# Shaping a nanobody to the loops of NosL

How can a binder grip a surface made mostly of loops? This site on NosL, a nitrous oxide reductase accessory protein from Campylobacterota, mixes long, positively charged side chains with greasy methionines and exposed backbone. A partner has to offer charge, nonpolar surface and hydrogen bonds in close succession.

Target sequence: MQKKLLISLTLASIMLIGCANNDTKPTTKKFERFQTVAIEKTTMLQSGKDKYSCPECGMKLPMFYKTNHSATSNGKVKQYCSIHCLVEDKSIKKSNIKDMKVVAIDSLKFISVKDAIYVVGSEKKGTMSGLSKYAFEGRMSARRFVKEHQGRVMSFDEAYEYALKDFAH

Starting nanobody: QVQLVESGGGLVQPGGSLRLSCAASGSIFRILAMGWYRQAPGEQRESVASMDDDGFTFYADSVKGRFTISRDNAKNTVALQMNSLKPEDTAVYYCHANIETSYLYGSYWGQGTQVTVSS

This is the structural model for those sequences.
Amino acid sequence: MQKKLLISLTLASIMLIGCANNDTKPTTKKFERFQTVAIEKTTMLQSGKDKYSCPECGMKLPMFYKTNHSATSNGKVKQYCSIHCLVEDKSIKKSNIKDMKVVAIDSLKFISVKDAIYVVGSEKKGTMSGLSKYAFEGRMSARRFVKEHQGRVMSFDEAYEYALKDFAH
Amino acid sequence: QVQLVESGGGLVQPGGSLRLSCAASGSIFRILAMGWYRQAPGEQRESVASMDDDGFTFYADSVKGRFTISRDNAKNTVALQMNSLKPEDTAVYYCHANIETSYLYGSYWGQGTQVTVSS
């Protein structure tokens, strides 16, 4: 499906032209990035200059949307590229964190981390961590993901403990 | 390990031009995005421009029409052509990349290069 060619620059040029003109043909090739979600299908919770960037590490939030987390951090809403950066803010920086949520990849909605079903250690690569962690709203969706991509079902608290190991040394 | 190295900063008069370059090296499976942030003294770091691996570009409103981002995938480089420079463009400019390695998707930063626009 994906071409081996990394001609993403060419594709973006075609996409930009297509957006600007009624006559232009849409791009003939899509690059599929598993974690990436089109901006119009995302929810962006931050505002201003840094709306689209993880405040901890600068990664582009739509590109890694399927691992996005959010929280109120010291009274300010933050959106993180992954649980790794949430853990950094909460456990390393010791920020006052409330209202933790995660993107459920089966619905693309933010849900409370308490309601999320995490699949940890699938073959789909993680964001900022070598141990992947993807969240689901539905149990059947999580089971299908494990069947297709491996991993183990866990709670948020268990996934959080694994994410803490990214900072151990 | 992945490294980003910037070049091309300097002092320029208002209305002038500079070209920044950044090269990525190390254990890279795929560069998913490369771009530039800037930080002026006393301000928060802000995204300036970026280009995804499919060629999609982003520009901050303050630089649209004056700055042009480009990538050379054969050399794993990104460049920022900065035209019609203004004093408010004065900042340290940082190369940033979202890179897929064998193990993960990660965020990487360059050391920064100073751009000063002054008459």

All structures and binding effects described here are computed, not measured. Numbering runs sequentially along each chain and follows no antibody scheme. Every mutation is in the binder and is compared with the template, the best design so far. The CDRs are the nanobody's variable loops, and the framework supports them.

## Trial 1: Phe29→Tyr

Is complex formation favoured or disfavoured by Phe29→Tyr?

Prediction: Neither; it is about the same.

In CDR1, either ring only grazes target Lys125, so the added hydroxyl seems to have little to work with. The template keeps Phe29.

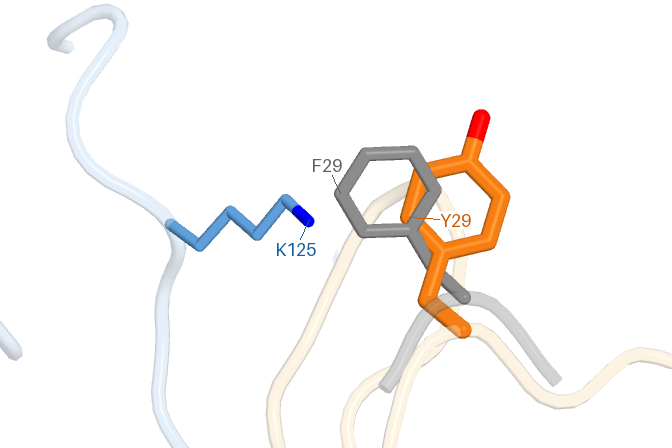
Phe29→Tyr beside target Lys125, with the old side chain gray, the new one orange and target residues blue. Dashes in these pictures mark polar contacts in a single prediction; the discussion ignores those that don't recur across predictions.

## Trial 2: Phe56→Trp + Leu104→Ser

Does Phe56→Trp + Leu104→Ser leave the binder better or worse than the template?

Prediction: Far worse.

CDR2's Phe56 has no stable contact, whereas tryptophan reaches target Tyr52 and Pro62. In CDR3, Leu104 rests against target Ser129 and Gly130, which the smaller serine merely brushes. Lost packing may outweigh the new contact, but the mutations cannot be judged separately. Both are dropped.

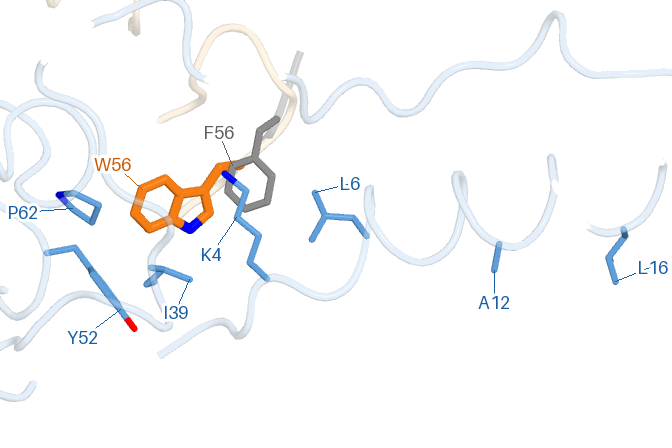
Phe56→Trp with target residues including Tyr52 and Pro62.

## Trial 3: Asp53→Lys

Up, down or flat: where does binding go after Asp53→Lys?

Prediction: Sharply down.

Asp53 in CDR2 forms a salt bridge with target Arg33. With lysine, the binder cannot be placed reliably, plausibly because attraction has turned into repulsion. Asp53 stays.

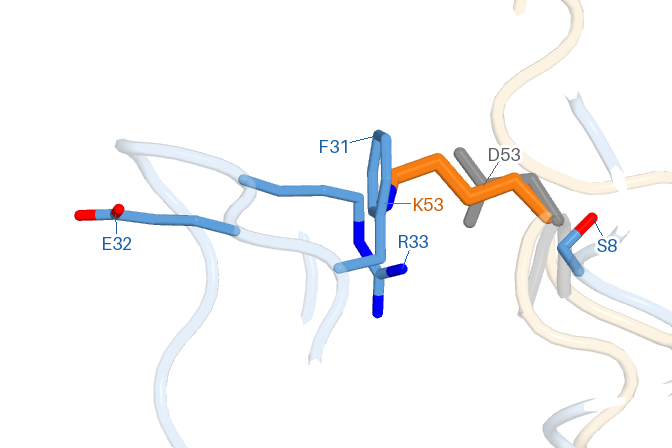
Asp53→Lys near target Glu32 and Arg33, with the variant laid onto the earlier design's pose.

## Trial 4: Asp52→Ser

Would Asp52→Ser make this a worse binder or a better one?

Prediction: Worse.

CDR2's Asp52 pairs with target Arg33 and Lys60 and lies against target Met63. Neutral serine only skims the methionine. The binder shifts, and its Ser50 loses a hydrogen bond to target Lys60. Negative charge appears to help hold this loop in place, and Asp52 is retained.

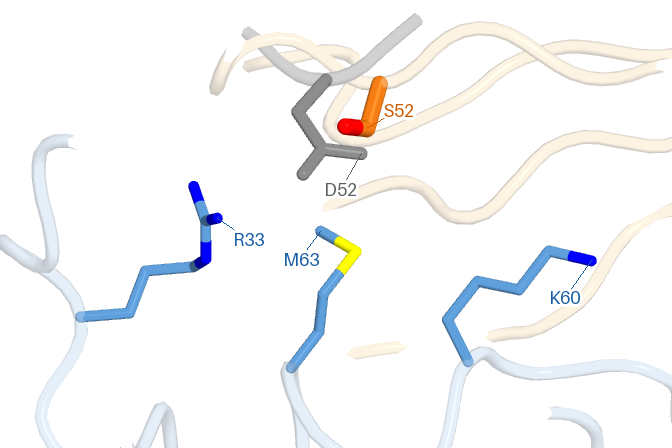
Asp52→Ser with target Arg33, Lys60 and Met63.

## Trial 5: Tyr105→Trp

Would Tyr105→Trp be worth keeping for binding?

Prediction: No, binding declines steeply.

Tyr105 in CDR3 nestles against target Gln35, Phe64 and Lys125, while its backbone hydrogen-bonds to the backbone of target Gly126 and Met128. The tryptophan variant has no dependable pose. Its larger ring may not fit without disturbing that backbone pairing. Tyr105 remains.

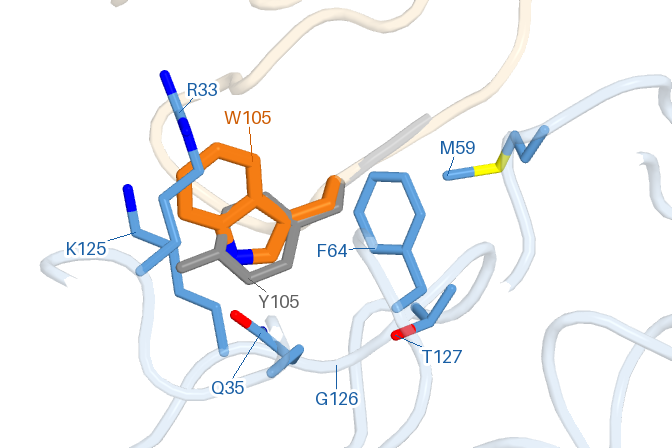
Tyr105→Trp among target residues including Gln35, Phe64, Lys125 and Gly126.

## Trial 6: Leu32→Lys

Does binding rise after Leu32→Lys?

Prediction: No, it falls a long way.

CDR1's Leu32 covers target Met63 and Phe64. Lysine gives up that nonpolar contact and puts a positive charge near target Arg33, both likely penalties. Target Lys60 exchanges binder Ser50 for Tyr37 and Ser47 as hydrogen-bond partners, evidently without making up the loss. The mutation is discarded.

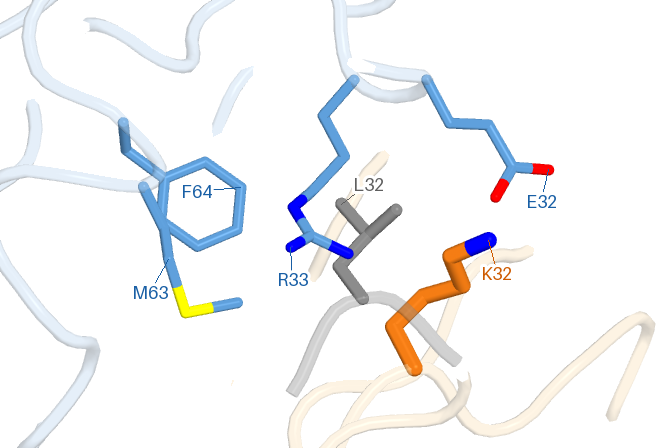
Leu32→Lys with target Glu32, Arg33, Met63 and Phe64.

## Trial 7: Gly106→Ala

Does Gly106→Ala favour or disfavour the complex?

Prediction: It favours it.

Both residues make only glancing contact with target Met59 and Met128. Nearby, binder Leu104 trades target Gly130 for Met128, which binder Ser107 releases. These contacts hardly explain the gain; alanine may help by restricting a flexible CDR3 backbone. Ala106 enters the template.

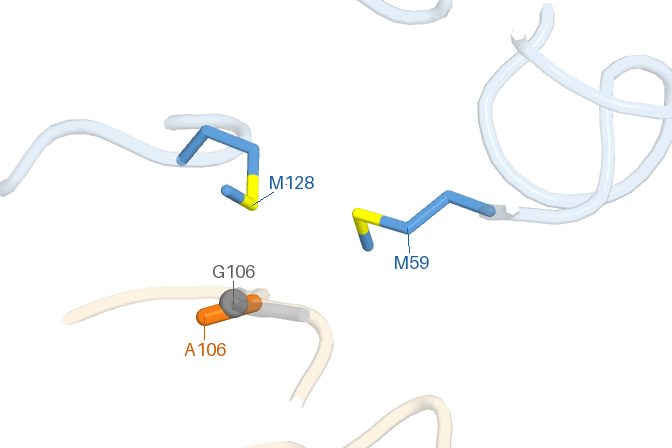
Gly106→Ala beside target Met59 and Met128.

## Trial 8: Ala33→Glu

Is binding better or worse with Ala33→Glu?

Prediction: Much worse.

In this template, CDR1's Ala33 touches target Lys60. Glutamate might seem a natural partner for lysine, but it lies against target Met59 instead, and the binder adopts a different pose. There may be too little room for a long, charged side chain. Ala33 stays.

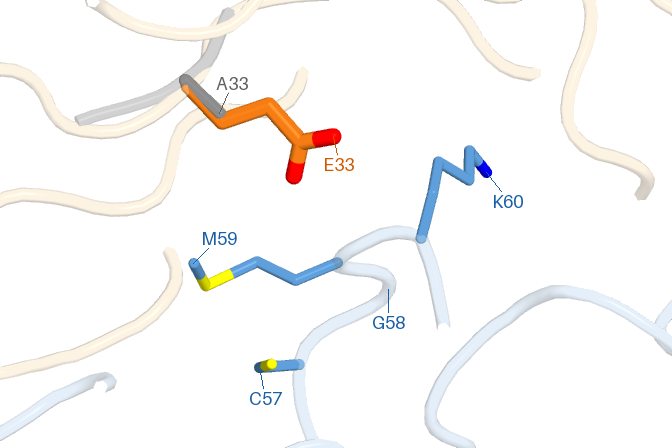
Ala33→Glu near target Met59 and Lys60, with the old binder laid onto the new pose.

## Trial 9: Tyr59→Phe + Ser107→Thr

Does Tyr59→Phe + Ser107→Thr send binding up, down or nowhere?

Prediction: Far down.

Neither ring at CDR2 position 59 holds a lasting contact. In CDR3, threonine preserves serine's hydrogen bond to the backbone of target Cys57 and its packing with Cys57 and Met59, and adds target Met128. However, binder Ala33 and Asp52 lose target Lys60, salt bridge included. That may be the cost, though neither mutation can be singled out. Both are dropped.

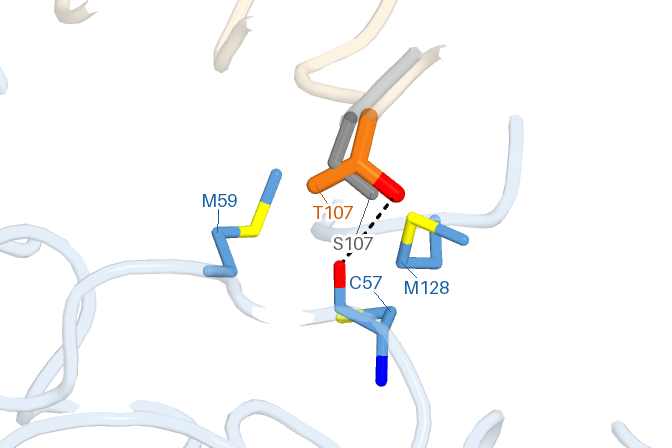
Ser107→Thr with target Cys57, Met59 and Met128.

## Trial 10: Asp54→Tyr

Would Asp54→Tyr weaken or strengthen binding?

Prediction: It would weaken it.

CDR2's Asp54 pairs with target Arg33 in the starting design but has no persistent partner in this template. Tyrosine reaches target Lys29, while binder Ala33, Ser50 and Asp52 lose contacts with target Lys60. An unpaired acid may still help near so much positive charge. Asp54 is retained.

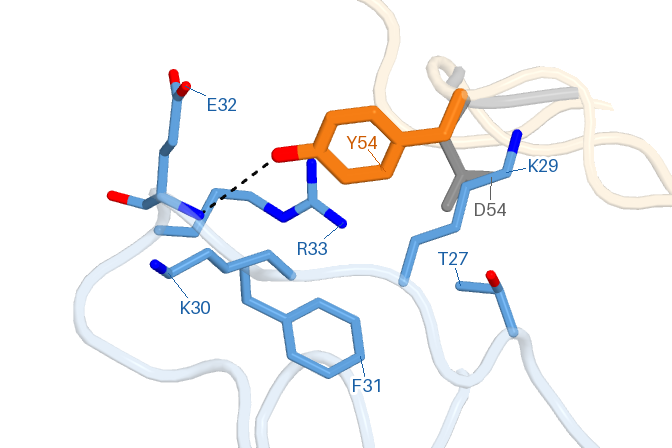
Asp54→Tyr with target residues including Lys29, Lys30 and Arg33.

## Trial 11: Asn98→Ala + Leu104→Arg

If Asn98→Ala + Leu104→Arg were adopted, would binding benefit?

Prediction: Yes, it improves.

In CDR3, Asn98 touches target Met59 and Phe64 and hydrogen-bonds to the backbone of target Lys60; alanine keeps only Phe64. Arginine at 104 still meets target Ser129 and replaces leucine's packing against target Met128 with a hydrogen bond to its backbone. Framework Tyr37 and Trp109 also settle against target Gly58.

Less polarity beside the phenylalanine could help, as could the new bond, but credit belongs to the pair. Both join the template.

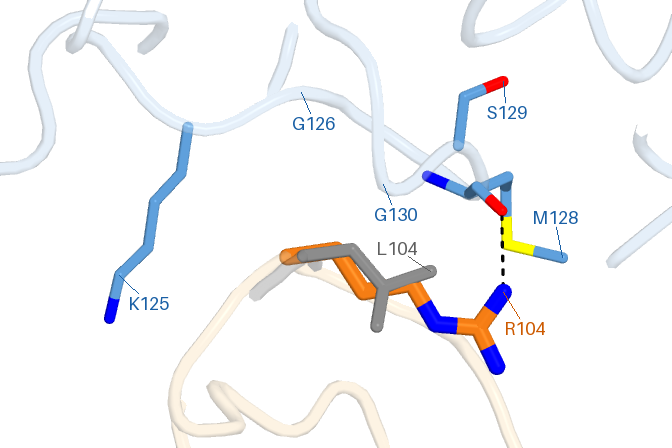
Leu104→Arg with target residues including Met128, Ser129 and Gly130.

## Trial 12: Leu32→Pro

Does Leu32→Pro raise binding?

Prediction: Yes, it rises.

Leucine now contacts target Arg33, Met63 and Phe64, and proline keeps all but Phe64. Binder Ser50 and Asp52 regain their hydrogen bond and salt bridge to target Lys60, and binder Ala98 reaches target Met59. Unlike lysine, proline is compact and uncharged, and it may brace CDR1 so that its neighbours seat better. Pro32 is carried forward.

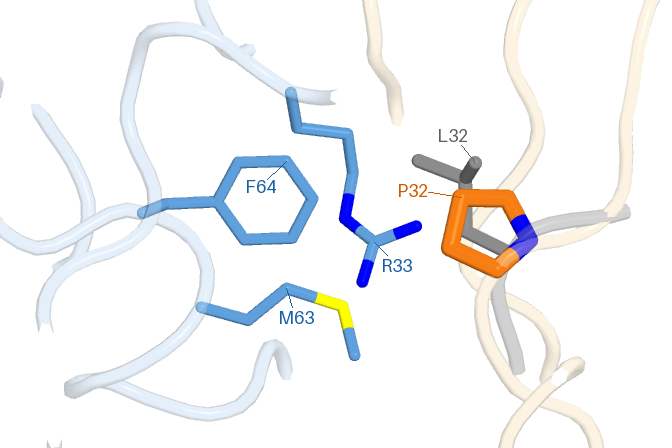
Leu32→Pro with target Arg33, Met63 and Phe64.

## Trial 13: His96→Ser

Is association favoured or disfavoured by His96→Ser?

Prediction: Disfavoured.

His96 in CDR3 hydrogen-bonds to the backbone of target Cys57 and leans on target Gly58. Serine, probably too short, maintains neither contact. Framework Tyr37, Arg45 and Ser47 also lose their respective contacts with target Gly58, Pro55 and Asp50. His96 remains.

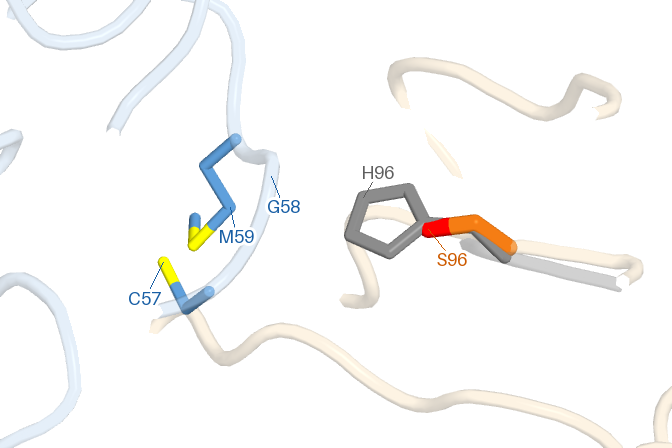
His96→Ser with target Cys57, Gly58 and Met59.

## Trial 14: Ser107→Val

Does Ser107→Val bind better or worse than the template?

Prediction: Worse.

Valine still touches target Cys57, Met59 and Met128, but has no hydroxyl to bond with the Cys57 backbone. The pose shifts, and binder Ala98 and Trp109 lose packing. The missing bond probably matters, yet threonine keeps it in trial 9 and that pair still fares badly, so branching may also be unwelcome. Ser107 stays.

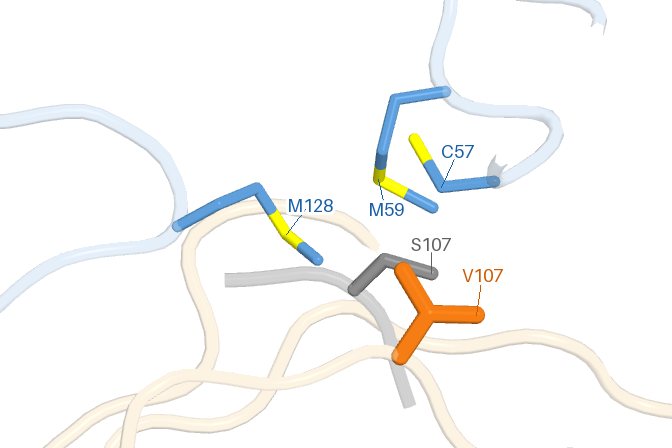
Ser107→Val with target Cys57, Met59 and Met128.

## Trial 15: Ala106→Val

Is binding up, down or flat after Ala106→Val?

Prediction: Essentially flat.

Alanine now rests on target Met128, as does valine, while binder Ser107 loses packing against target Cys57 and Met128. Both residues restrict the backbone more than glycine, and extra bulk seems to add nothing. The template keeps Ala106.

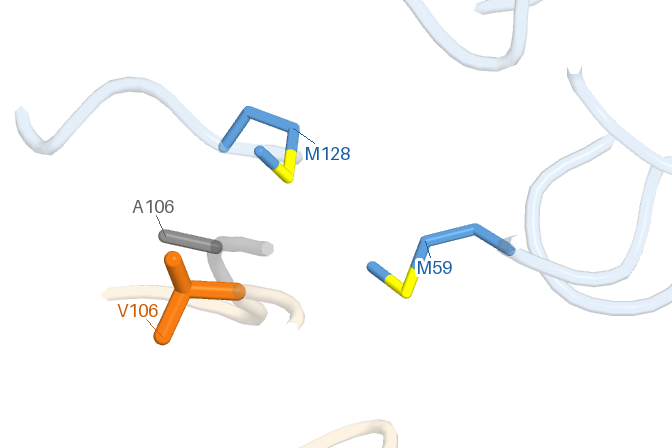
Ala106→Val beside target Met59 and Met128.

## Trial 16: Tyr103→Asp

Would Tyr103→Asp make the binder worse or better?

Prediction: Neither, to any clear degree.

CDR3's Tyr103 lies against target Gly130. Aspartate only brushes that loop and forms no salt bridge with target Lys125. The ring's contact therefore seems dispensable, but with no gain, Tyr103 stays.

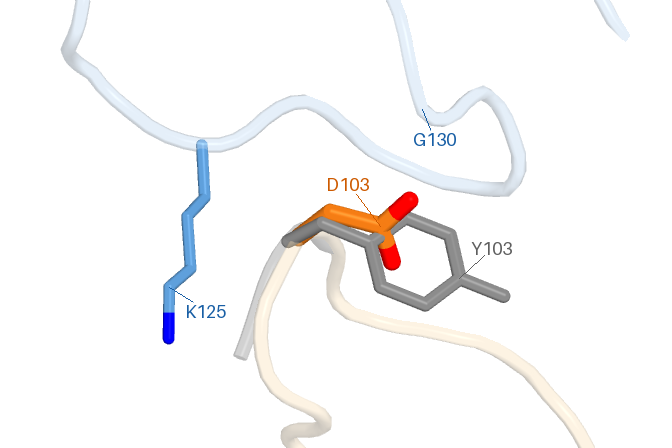
Tyr103→Asp with target Lys125 and Gly130.

## Trial 17: Arg104→Phe

Is Arg104→Phe worth adopting for binding?

Prediction: Not especially; binding barely changes.

Phenylalanine keeps contact with target Ser129 and Gly130 and substitutes packing for arginine's hydrogen bond to the backbone of target Met128. Binder Tyr103 and Ala106 lose their packing. Neither the charge nor that bond appears essential, which cautions against crediting arginine alone in trial 11. Arg104 remains.

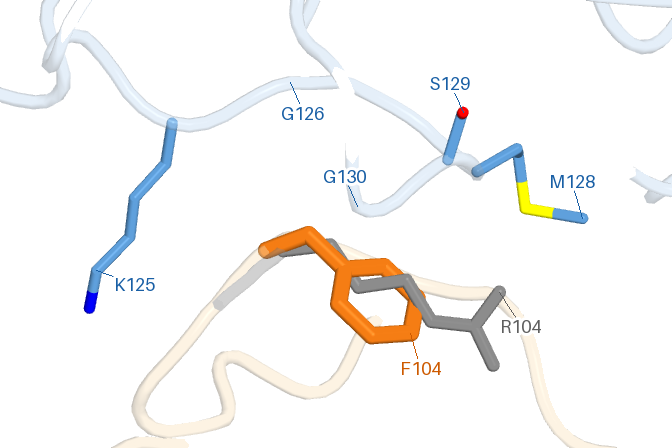
Arg104→Phe with target residues including Met128, Ser129 and Gly130.

## The resulting design

The best design carries Leu32→Pro + Asn98→Ala + Leu104→Arg + Gly106→Ala. It is predicted to bind far better than the starting nanobody, with a confidently modelled interface.

Final sequence: QVQLVESGGGLVQPGGSLRLSCAASGSIFRIPAMGWYRQAPGEQRESVASMDDDGFTFYADSVKGRFTISRDNAKNTVALQMNSLKPEDTAVYYCHAAIETSYRYASYWGQGTQVTVSS

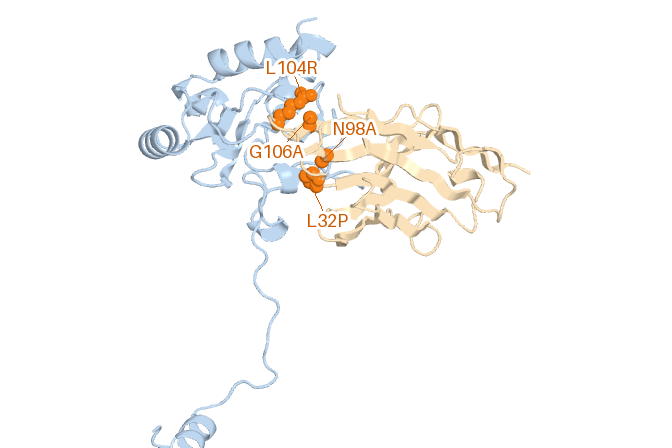
The whole final complex, with the target pale blue, the binder pale orange and side chains that differ from the start as orange spheres.

## What this target wants from a binder

The predictions favour acids in CDR2: binder Asp53 for target Arg33, Asp52 for target Lys60, and Asp54 alongside. They also favour binder His96 and a small hydroxyl side chain, Ser107, bonding to the backbone of target Cys57. Binder Tyr105 appears to anchor CDR3 between target Phe64 and the Lys125–Met128 loop. Binder Tyr37, Glu46, Glu100 and Trp109 add modelled contacts, though none is varied here.

Around target Met59, Met63, Phe64 and Met128, compact nonpolar residues fare best: binder Pro32, Ala33 and Ala106, with Ala98 supported only as part of a pair. Binder position 104 accepts a large side chain, charged or aromatic, and positions 29, 103 and 106 tolerate some variation.

The predictions argue against positive charge at binder positions 32 and 53, glutamate at 33, tryptophan at 105, and removing the acids at 52 and 54 or the hydrogen-bonding groups at 96 and 107.